# Side chain by side chain: a minibinder for D-threitol dehydrogenase

The starting design was an 82-residue minibinder, modelled against D-threitol dehydrogenase from Bacillaceae. All structures and binding outcomes described here were computed rather than measured.

Target sequence: MGFQGYDKNFNITEKVAVVTGGASGIGKAIAELYIEKGAKVAIFDQKDGVTEIAQEWSMKDSIGVPCDITSNESMDQAIQKVREHFGKIDILVNCAGIALLDDAENISDEYWQKTMEVNLTGSFKMCQKVGHLMIEQGTGGNIINLASQAALMALDDHVAYAASKAAILGMTKVLAYEWAQFDIKVNTISPTVILTELGKKAWAGEKGEQAKKEIPLGRFGYPEEVAAIALFLASDATNLITGENIVMDGGNTIK

Starting binder sequence: MRRLSPDEPFLDLLPDEDRAFLLEVIAQGAAQVVDAEDYLLIDAGDGVQLSVPKDVGDDEELDITPAPMGNLYAKKRPRRRR

Co-folded model of the target and the binder:
């Protein structure tokens, strides 16, 4: 299928998006921007109140579904609920993740195993289940996986987290390659530190100022900035981008 | 998941300013916890996760450290003399 142009305002009108980890932080910002741009949105999250969060956006065009991405049954039930409510899935954003951090020599087996289970295996299984549906639908798709600057550079205490996020880059390339025949694009976003309101307090002071000095652009990012990239990748402006890792780290990984 | 309590034993292992920060988070009422075998994983609200190890030795205390993606973690450190 050739180039057919794109909406210069990047509207994704009537696209159905699933956002894991969508009840808070980066995932919430992505979900909110998608709704603003005309999408129908389902957020998957284990957080209590996920249903109510989505209802505040729109009773008609958004739903919140409790979902444990480490459970096939939970994911299957959540995906079925989206199919019943919206009839399709066009976009998947894998934003759910955890950070269990410790010195490499001291990190516990549980920290390592749970990190892999949530960040890597959970993201893959969501890709597999939604990708299978997108293939059946025959209408293409966009899948966006959240990685991290930790996939590309060393950070103290990040051995399990970095391994999981680097593996997502490899996984994304294979999915993009294999699913190109179905017009399914698969990409990653790799941010540096992203500040939320509570994160501003936690990063206040000398530790935060030192961390900012290490970033060439001299600042952390915001959830809205990640959301802008996630919108761009979900739009028709980027149908030739697949298998790519979009790094938004203020230059930290290339310095 | 369970709610984070102001009576959590690990709070006594934190420096005063880190403990005060978490007590403020608890007072806001949104914090939820996965209580695992070796750790607590706290959803502190607004996309901030805090991981806390459980196996802290008698000569150790905890220090809250910022992490990428808006996360935090408590790290074991040797107890400082005071």
């Amino acid at each position: 299928m050739g180039f057919q142009g794109y909406d210069k305002n990047f509207n994704i009108t009537e696209k159905v998006a699933v956002v894991t980890g969508g009840a808070s932080g980066i995932g919430k910002a992505i979900a909110e921007l998608y709704i603003e741009k005309g999408a129908k949105v389902a957020i998957f999250d284990q957080k209590d109140g996920v249903t109510e969060i989505a209802q505040e956006w729109s009773m008609k065009d958004s739903i919140g579904v409790p979902c444990d991405i480490t459970s096939n049954e939970s994911m299957d039930q959540a995906i079925q609920k989206v199919r019943e409510h919206f009839g399709k899935i066009d976009i998947l954003v894998n934003c759910a993740g955890i950070a269990l951090l410790d010195d490499a020599e001291n990190i516990s087996d549980e920290y390592w195993q749970k990190t892999m289970e949530v960040n890597l295996t959970g993201s893959f299984k969501m890709c597999q289940k939604v990708g299978h549906l997108m293939i059946e639908q025959g209408t293409g798709g966009n899948i966006i996986n959240l990685a991290s600057q930790a996939a590309l550079m060393a950070l103290d205490d990040h051995v399990a987290y970095a391994a999981s996020k680097a593996a997502i880059l490899g996984m994304t390339k294979v999915l993009a390659y294999e699913w190109a025949q179905f017009d399914i694009k698969v990409n990653t976003i790799s941010p540096t530190v992203i500040l939320t309101e509570l994160g501003k307090k936690a990063w206040a002071g000398e530790k935060g100022e030192q961390a900012k000095k290490e970033i060439p652009l001299g600042r952390f990012g915001y959830p809205e900035e990640v959301a802008a990239i996630a919108l761009f990748l979900a739009s028709d402006a980027t149908n030739l981008i697949t298998g790519e890792n979009i790094v938004m780290d203020g230059g930290n990984t290339i310095k | 998941m369970r709610r984070l309590s102001p009576d959590e034993p690990f709070l006594d292992l934190l420096p005063d300013e880190d403990r005060a920060f978490l007590l403020e988070v608890i007072a806001q009422g949104a914090a939820q916890v996965v209580d695992a075998e070796d750790y607590l994983l706290i959803d502190a609200g607004d996309g901030v996760q805090l991981s806390v190890p459980k196996d802290v030795g008698d000569d150790e205390e905890l220090d809250i450290t910022p992490a990428p993606m808006g996360n935090l973690y408590a790290k074991k450190r040797p107890r400082r003399r005071r």

The binder set its strands and loops against a series of target loops and neighbouring helices. Its Tyr39 and Leu41 covered the target's Leu100 and Ile98, while its Phe21 and Val48 met Leu198 on a target helix. The binder stretch from Pro66 to Lys75 reached target residues including Leu155, Pro191 and Trp203. Hydrogen bonds and salt bridges accompanied this packing.

Each round made one or more replacements in the baseline, meaning the best design so far, and was compared with it.

## Round 1: Glu24 to Arg

The Glu24 to Arg variant was predicted to bind about as well as the baseline. Glu24, in the binder's second helix, had formed a salt bridge with the target's Lys201. Arginine reversed the charge and found no lasting partner, suggesting that the bridge had contributed little. The baseline stayed.

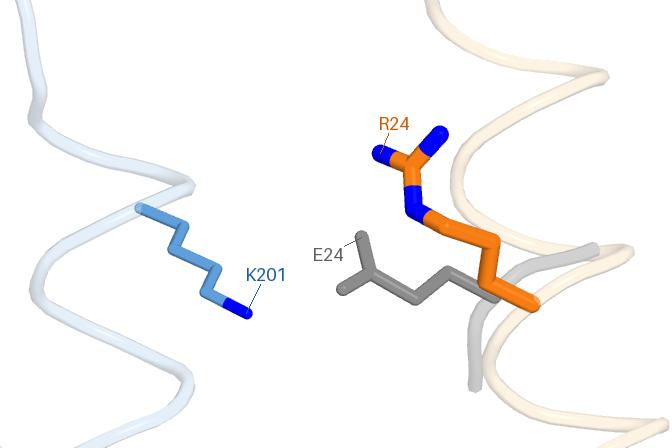
Binder Glu24 to Arg, with the old side chain in gray, the new one in orange and target Lys201 in blue. The close-ups each come from a single predicted structure, whose polar contacts are dashed; the description keeps to bonds found in a majority of the models.

## Round 2: Glu24 to Asp

Next came Glu24 to Asp, which tended to leave predicted binding alone. Aspartate preserved the negative charge but, being a carbon shorter, only grazed the target's Lys201. Again the salt bridge looked dispensable, and Glu24 remained.

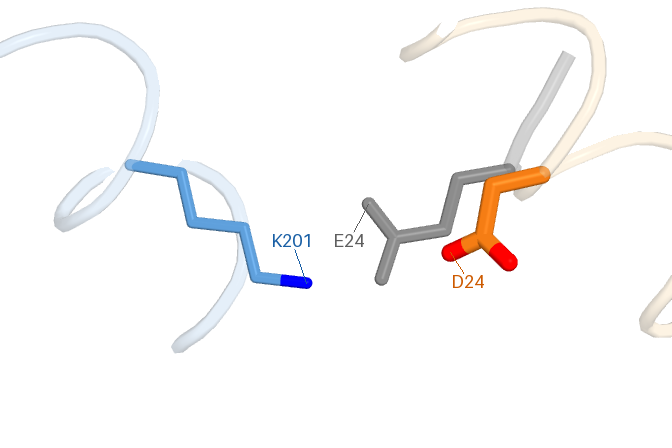
Binder Glu24 to Asp beside target Lys201.

## Round 3: Val25 to Ala and Asp43 to Leu

For Val25 to Ala with Asp43 to Leu, the computed verdict was inconsequential. Neither valine nor alanine at position 25, in the second helix, engaged the target consistently. On the second strand, leucine gave up Asp43's salt bridge to the target's Lys47 and made no contact in return. That bridge also seemed expendable, and neither replacement was kept.

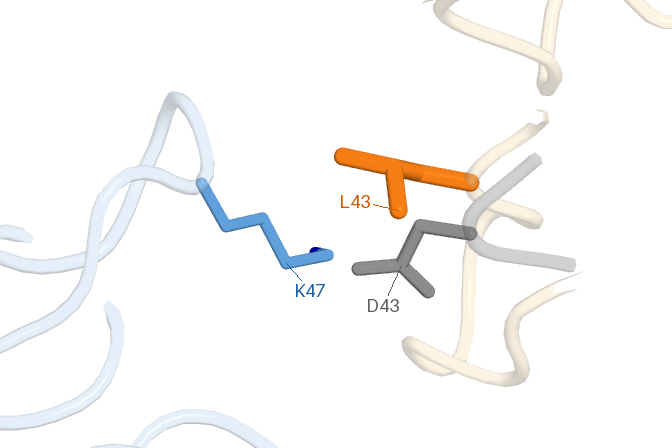
Binder Asp43 to Leu beside target Lys47.

## Round 4: Asp43 to Ser and Asn71 to Phe

Relative to the baseline, Asp43 to Ser with Asn71 to Phe was predicted to bind better. Serine dropped the bridge to the target's Lys47. On the fifth strand, Asn71 had only brushed the target's Ala99, whereas phenylalanine lay against its Gly97, Ile98, Ala99 and Tyr161. The binder's nearby Met69 also gained a backbone hydrogen bond with target Thr192.

An aromatic ring filling a largely nonpolar space was the likeliest explanation, although the replacements were not tested separately. Both entered the baseline.

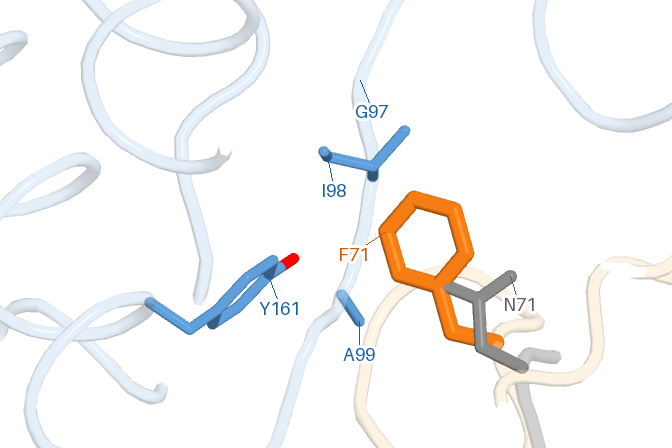
Binder Asn71 to Phe among target Gly97, Ile98, Ala99 and Tyr161.

## Round 5: Val25 to Ala

The Val25 to Ala variant was expected to bind less tightly than the new baseline. In this background Val25 rested against the target's Leu198, and alanine's methyl group fell short. The same replacement had been tolerated within round 3's pair, probably because valine then had no stable contact to lose. Val25 stayed.

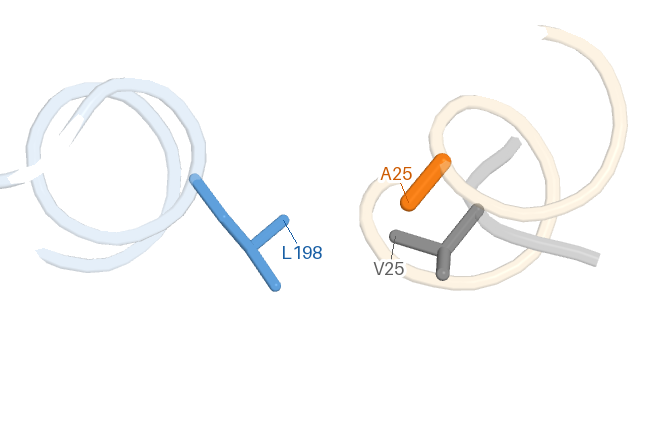
Binder Val25 to Ala beside target Leu198.

## Round 6: Phe71 to Val and Leu72 to Phe

This round brought Phe71 to Val with Leu72 to Phe, which greatly worsened predicted binding. Valine still met the target's Ala99 but no longer reached its Gly97, Ile98 or Tyr161. Next along the strand, Phe72 covered the same target residues as leucine had, Ala202 and Trp203. The binder's Ser51 also lost its hydrogen bond to target Ala99.

Removing the ring at 71 was the most visible cost, though extra bulk at 72 may have contributed. The pair was discarded.

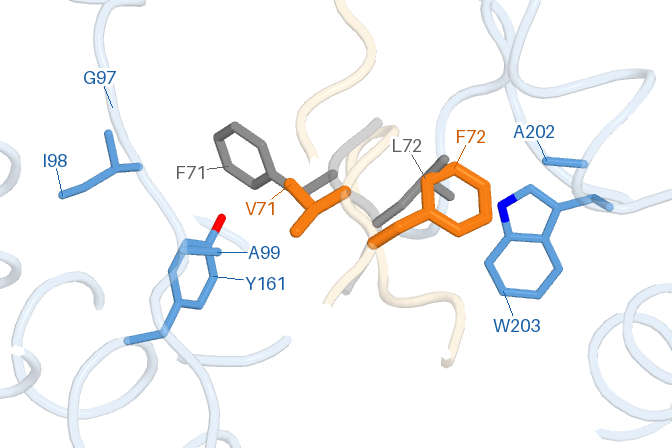
Binder Phe71 to Val and Leu72 to Phe, with target Gly97, Ile98, Ala99, Tyr161, Ala202 and Trp203.

## Round 7: Pro53 to Val and Met69 to Glu

The predicted effect of Pro53 to Val with Met69 to Glu was detrimental. Valine, on the third strand, made fuller contact with the target's Tyr111 than proline had. Met69, in a binder loop, had nestled among the target's Ile26, Leu146, Ser148 and Pro191. Glutamate formed hydrogen bonds to target Ser148 and Tyr161, but surrendered the nonpolar contacts and the backbone bond with target Thr192.

The new bonds may not have repaid the cost of stripping water from a charged group. Neither replacement was retained.

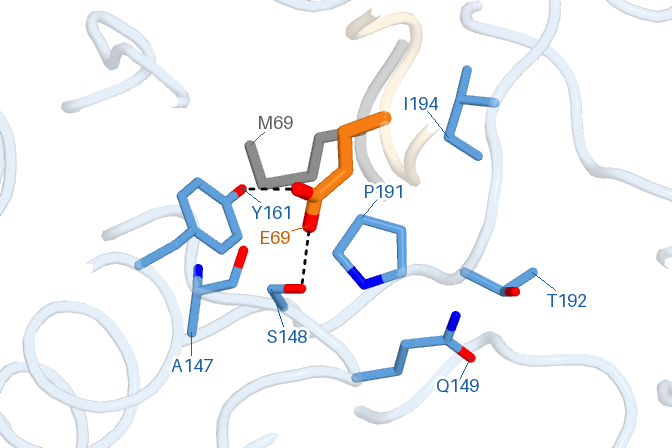
Binder Met69 to Glu, with target residues including Ser148, Tyr161, Pro191 and Thr192.

## Round 8: Gln49 to Leu and Met69 to Phe

Compared with the baseline, Gln49 to Leu with Met69 to Phe was predicted to bind far worse. Gln49, on the third strand, had hydrogen-bonded to the target backbone at Gly97 and Ala99 and leaned on Ile98 between them. Leucine, with no polar group, kept none of this.

Phe69 reached the target's Ile26, Tyr161 and Pro191, but the backbone bond with target Thr192 disappeared, and the binder's Phe71 lost touch with target Tyr161. The rigid new ring may have competed with its neighbour. Either replacement could have done the damage, and both were dropped.

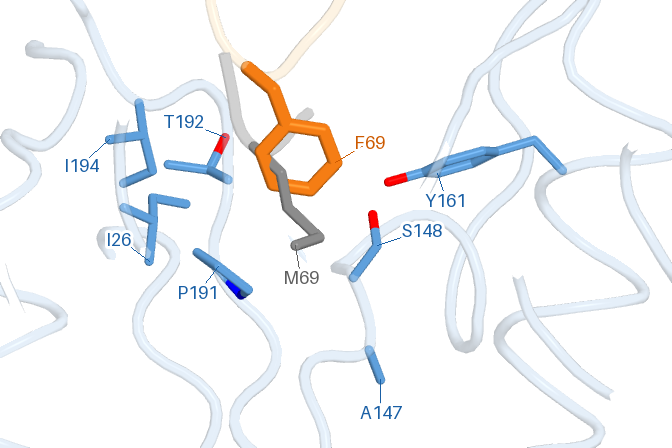
Binder Met69 to Phe, with target residues including Ile26, Tyr161, Pro191 and Thr192.

## Round 9: Ala44 to Leu and Thr65 to Ile

The variant combining Ala44 to Leu and Thr65 to Ile was expected to bind more tightly than the baseline. Leu44, on the second strand, only skimmed the target's Leu198, as alanine had. Ile65, on the fourth strand, came just within reach of target Lys207, where threonine had lacked a regular partner.

These faint contacts did not explain the gain. An indirect effect was possible, since the binder's Asp46 acquired a hydrogen bond to target Thr196 and its Pro68 settled against target Val193. Both replacements were carried forward.

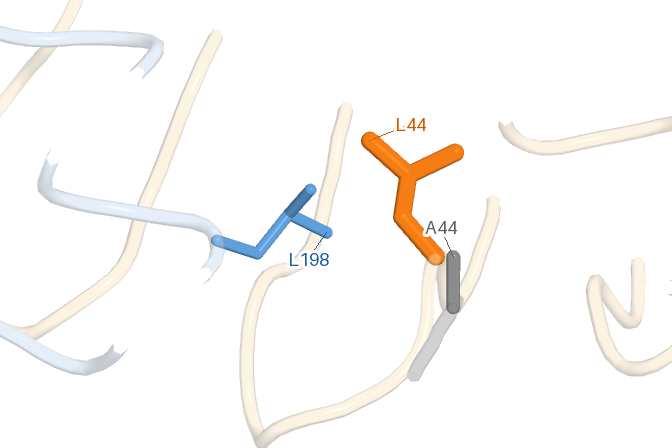
Binder Ala44 to Leu beside target Leu198.

## Round 10: Pro68 to Thr

Then came Pro68 to Thr, which improved predicted binding. Proline, on the fourth strand, had offered nonpolar contact to the target's Leu155 and Val193. Threonine stayed against Leu155 and added hydrogen bonds to the target's Gln149 and to its backbone at Thr192 and Val193.

Unlike proline, threonine brought a hydroxyl and a backbone NH, which probably suited the polar groups lining this site. Thr68 joined the baseline.

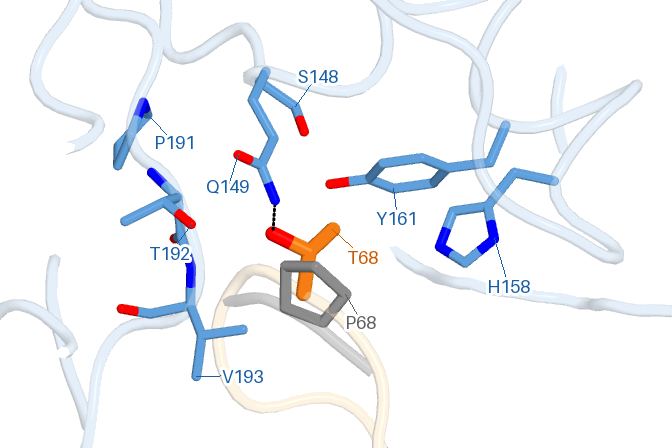
Binder Pro68 to Thr, with target residues including Gln149, Thr192 and Val193.

## Round 11: Gly45 to Gln and Asp46 to Asn

For Gly45 to Gln with Asp46 to Asn, the computed verdict was unfavorable. Position 45, on the second strand, remained at the fringe of target Leu198. In the adjoining binder loop, Asp46 had hydrogen-bonded to the target's Thr196 and to its backbone at Glu197 and Leu198. Asparagine made only glancing contacts there. The broken network looked the likelier cause, though losing glycine's flexibility could also have mattered. The baseline was unchanged.

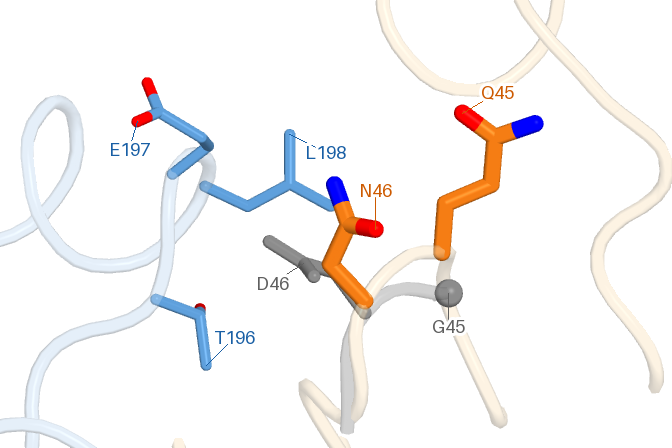
Binder Asp46 to Asn and Gly45 to Gln beside target Thr196, Glu197 and Leu198.

## Round 12: Gln32 to His and Phe71 to Asn

Relative to the baseline, Gln32 to His with Phe71 to Asn was modelled as binding worse. Histidine, on the first strand, lost glutamine's hydrogen bond to the backbone of target Asp48. Asparagine exchanged the ring's broad packing for a light touch on target Ala99, and the binder's Thr68 lost its bonds to the target backbone. This fitted an important role for Phe71 without isolating it. Neither replacement was kept.

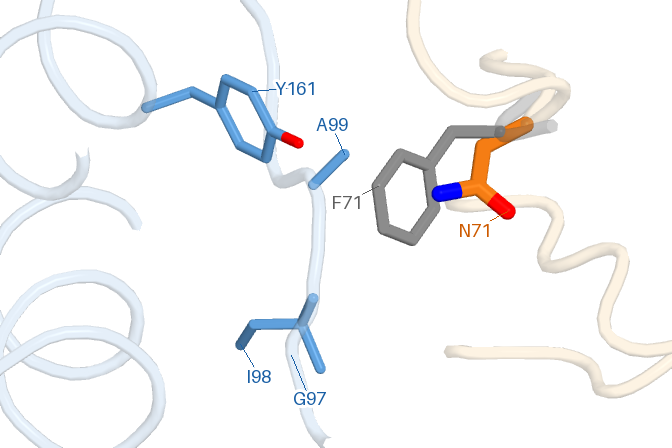
Binder Phe71 to Asn among target Gly97, Ile98, Ala99 and Tyr161.

## Round 13: Leu44 to Phe and Asp46 to Asn

The variant with Leu44 to Phe and Asp46 to Asn was predicted to bind less tightly than the baseline. Phenylalanine made fuller contact with the target's Leu198 than leucine had. Asn46 also lay against that residue, but lacked aspartate's hydrogen bonds to target Thr196, Glu197 and Leu198. Added packing apparently could not offset the lost bonds, and the pair was set aside.

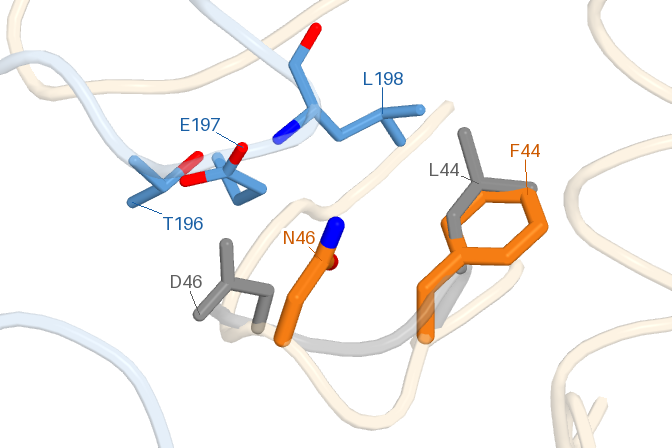
Binder Asp46 to Asn and Leu44 to Phe beside target Thr196, Glu197 and Leu198.

## Round 14: Asp46 to Asn

This round took Asp46 to Asn alone, which worsened predicted binding. The hydrogen bonds vanished again, leaving marginal contact with the target's Gly25, Thr196 and Glu197. This replacement was thus enough to incur a penalty by itself.

The target's Glu197 and Leu198 lay at the start of a helix, where free backbone NH groups commonly welcome a negative charge. Aspartate probably capped that helix in a way that neutral asparagine, despite its similar shape, could not. Asp46 stayed.

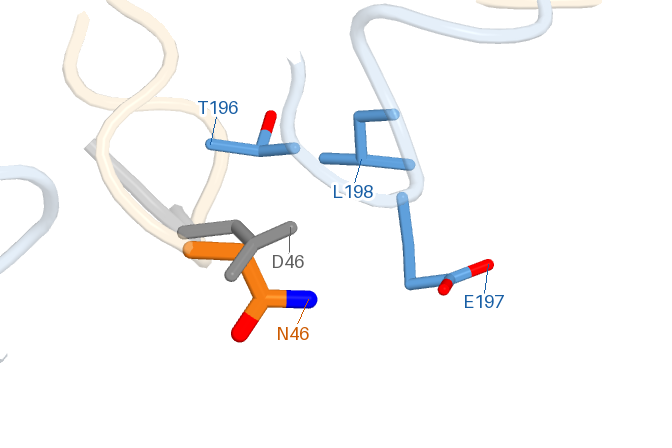
Binder Asp46 to Asn beside target Thr196, Glu197 and Leu198.

## Round 15: Gln32 to Glu and Ser51 to Ala

The predicted effect of Gln32 to Glu with Ser51 to Ala was inconsequential. Glutamate remained against the target's Asp48, but lost the hydrogen bond and brought like charges together. Alanine, on the third strand, lost serine's bond to the backbone of target Ala99. The contacts did not explain why these changes cost so little, though perhaps neither bond contributed much. The baseline stood.

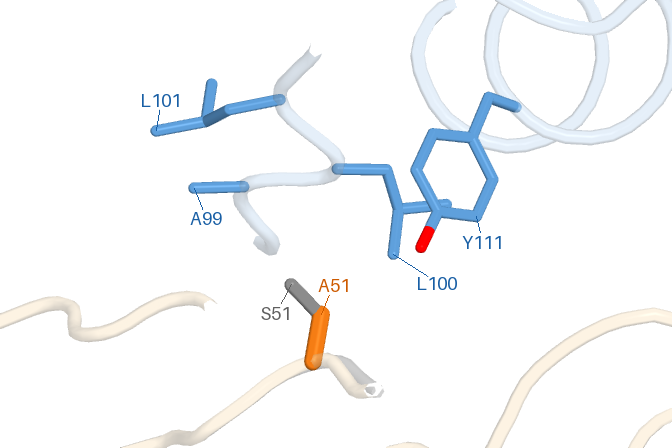
Binder Ser51 to Ala near target Ala99, Leu100, Leu101 and Tyr111.

## The resulting design

The best design was the baseline from round 10, carrying Asp43 to Ser, Ala44 to Leu, Thr65 to Ile, Pro68 to Thr and Asn71 to Phe. It was predicted to bind far better than the start, with a confidently modelled interface.

Final binder sequence: MRRLSPDEPFLDLLPDEDRAFLLEVIAQGAAQVVDAEDYLLISLGDGVQLSVPKDVGDDEELDIIPATMGFLYAKKRPRRRR

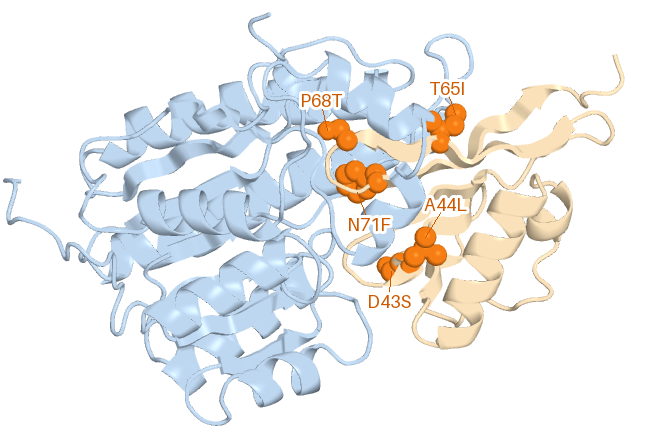
The whole final complex, with the target in pale blue, the binder in pale orange and side chains that differ from the start as orange spheres.

## What this target wants from a binder

The predictions favored well-placed polar groups along the target's backbone: aspartate at binder position 46, facing the helix start beside target Thr196, and threonine at 68, facing target Gln149, Thr192 and Val193. They also favored valine over alanine at binder position 25 once it could reach target Leu198. Single replacements supported each of these preferences.

Paired replacements pointed, less directly, to an aromatic ring at binder position 71 between target Ile98 and Tyr161, a flexible nonpolar methionine at 69, and a hydrogen-bonding glutamine at 49. The binder's Leu44 and Ile65 were favored together, for unclear reasons. Its Tyr39, Tyr73 and Lys75 contacted the target in both the starting and final models, but were never varied.

The binder's salt bridges from positions 24 and 43 appeared optional, as did its hydrogen bonds from 32 and 51. The predictions argued against neutralizing Asp46 or trimming Val25, and disfavored every variant that shrank Phe71 or put a charge or a rigid ring in place of Met69.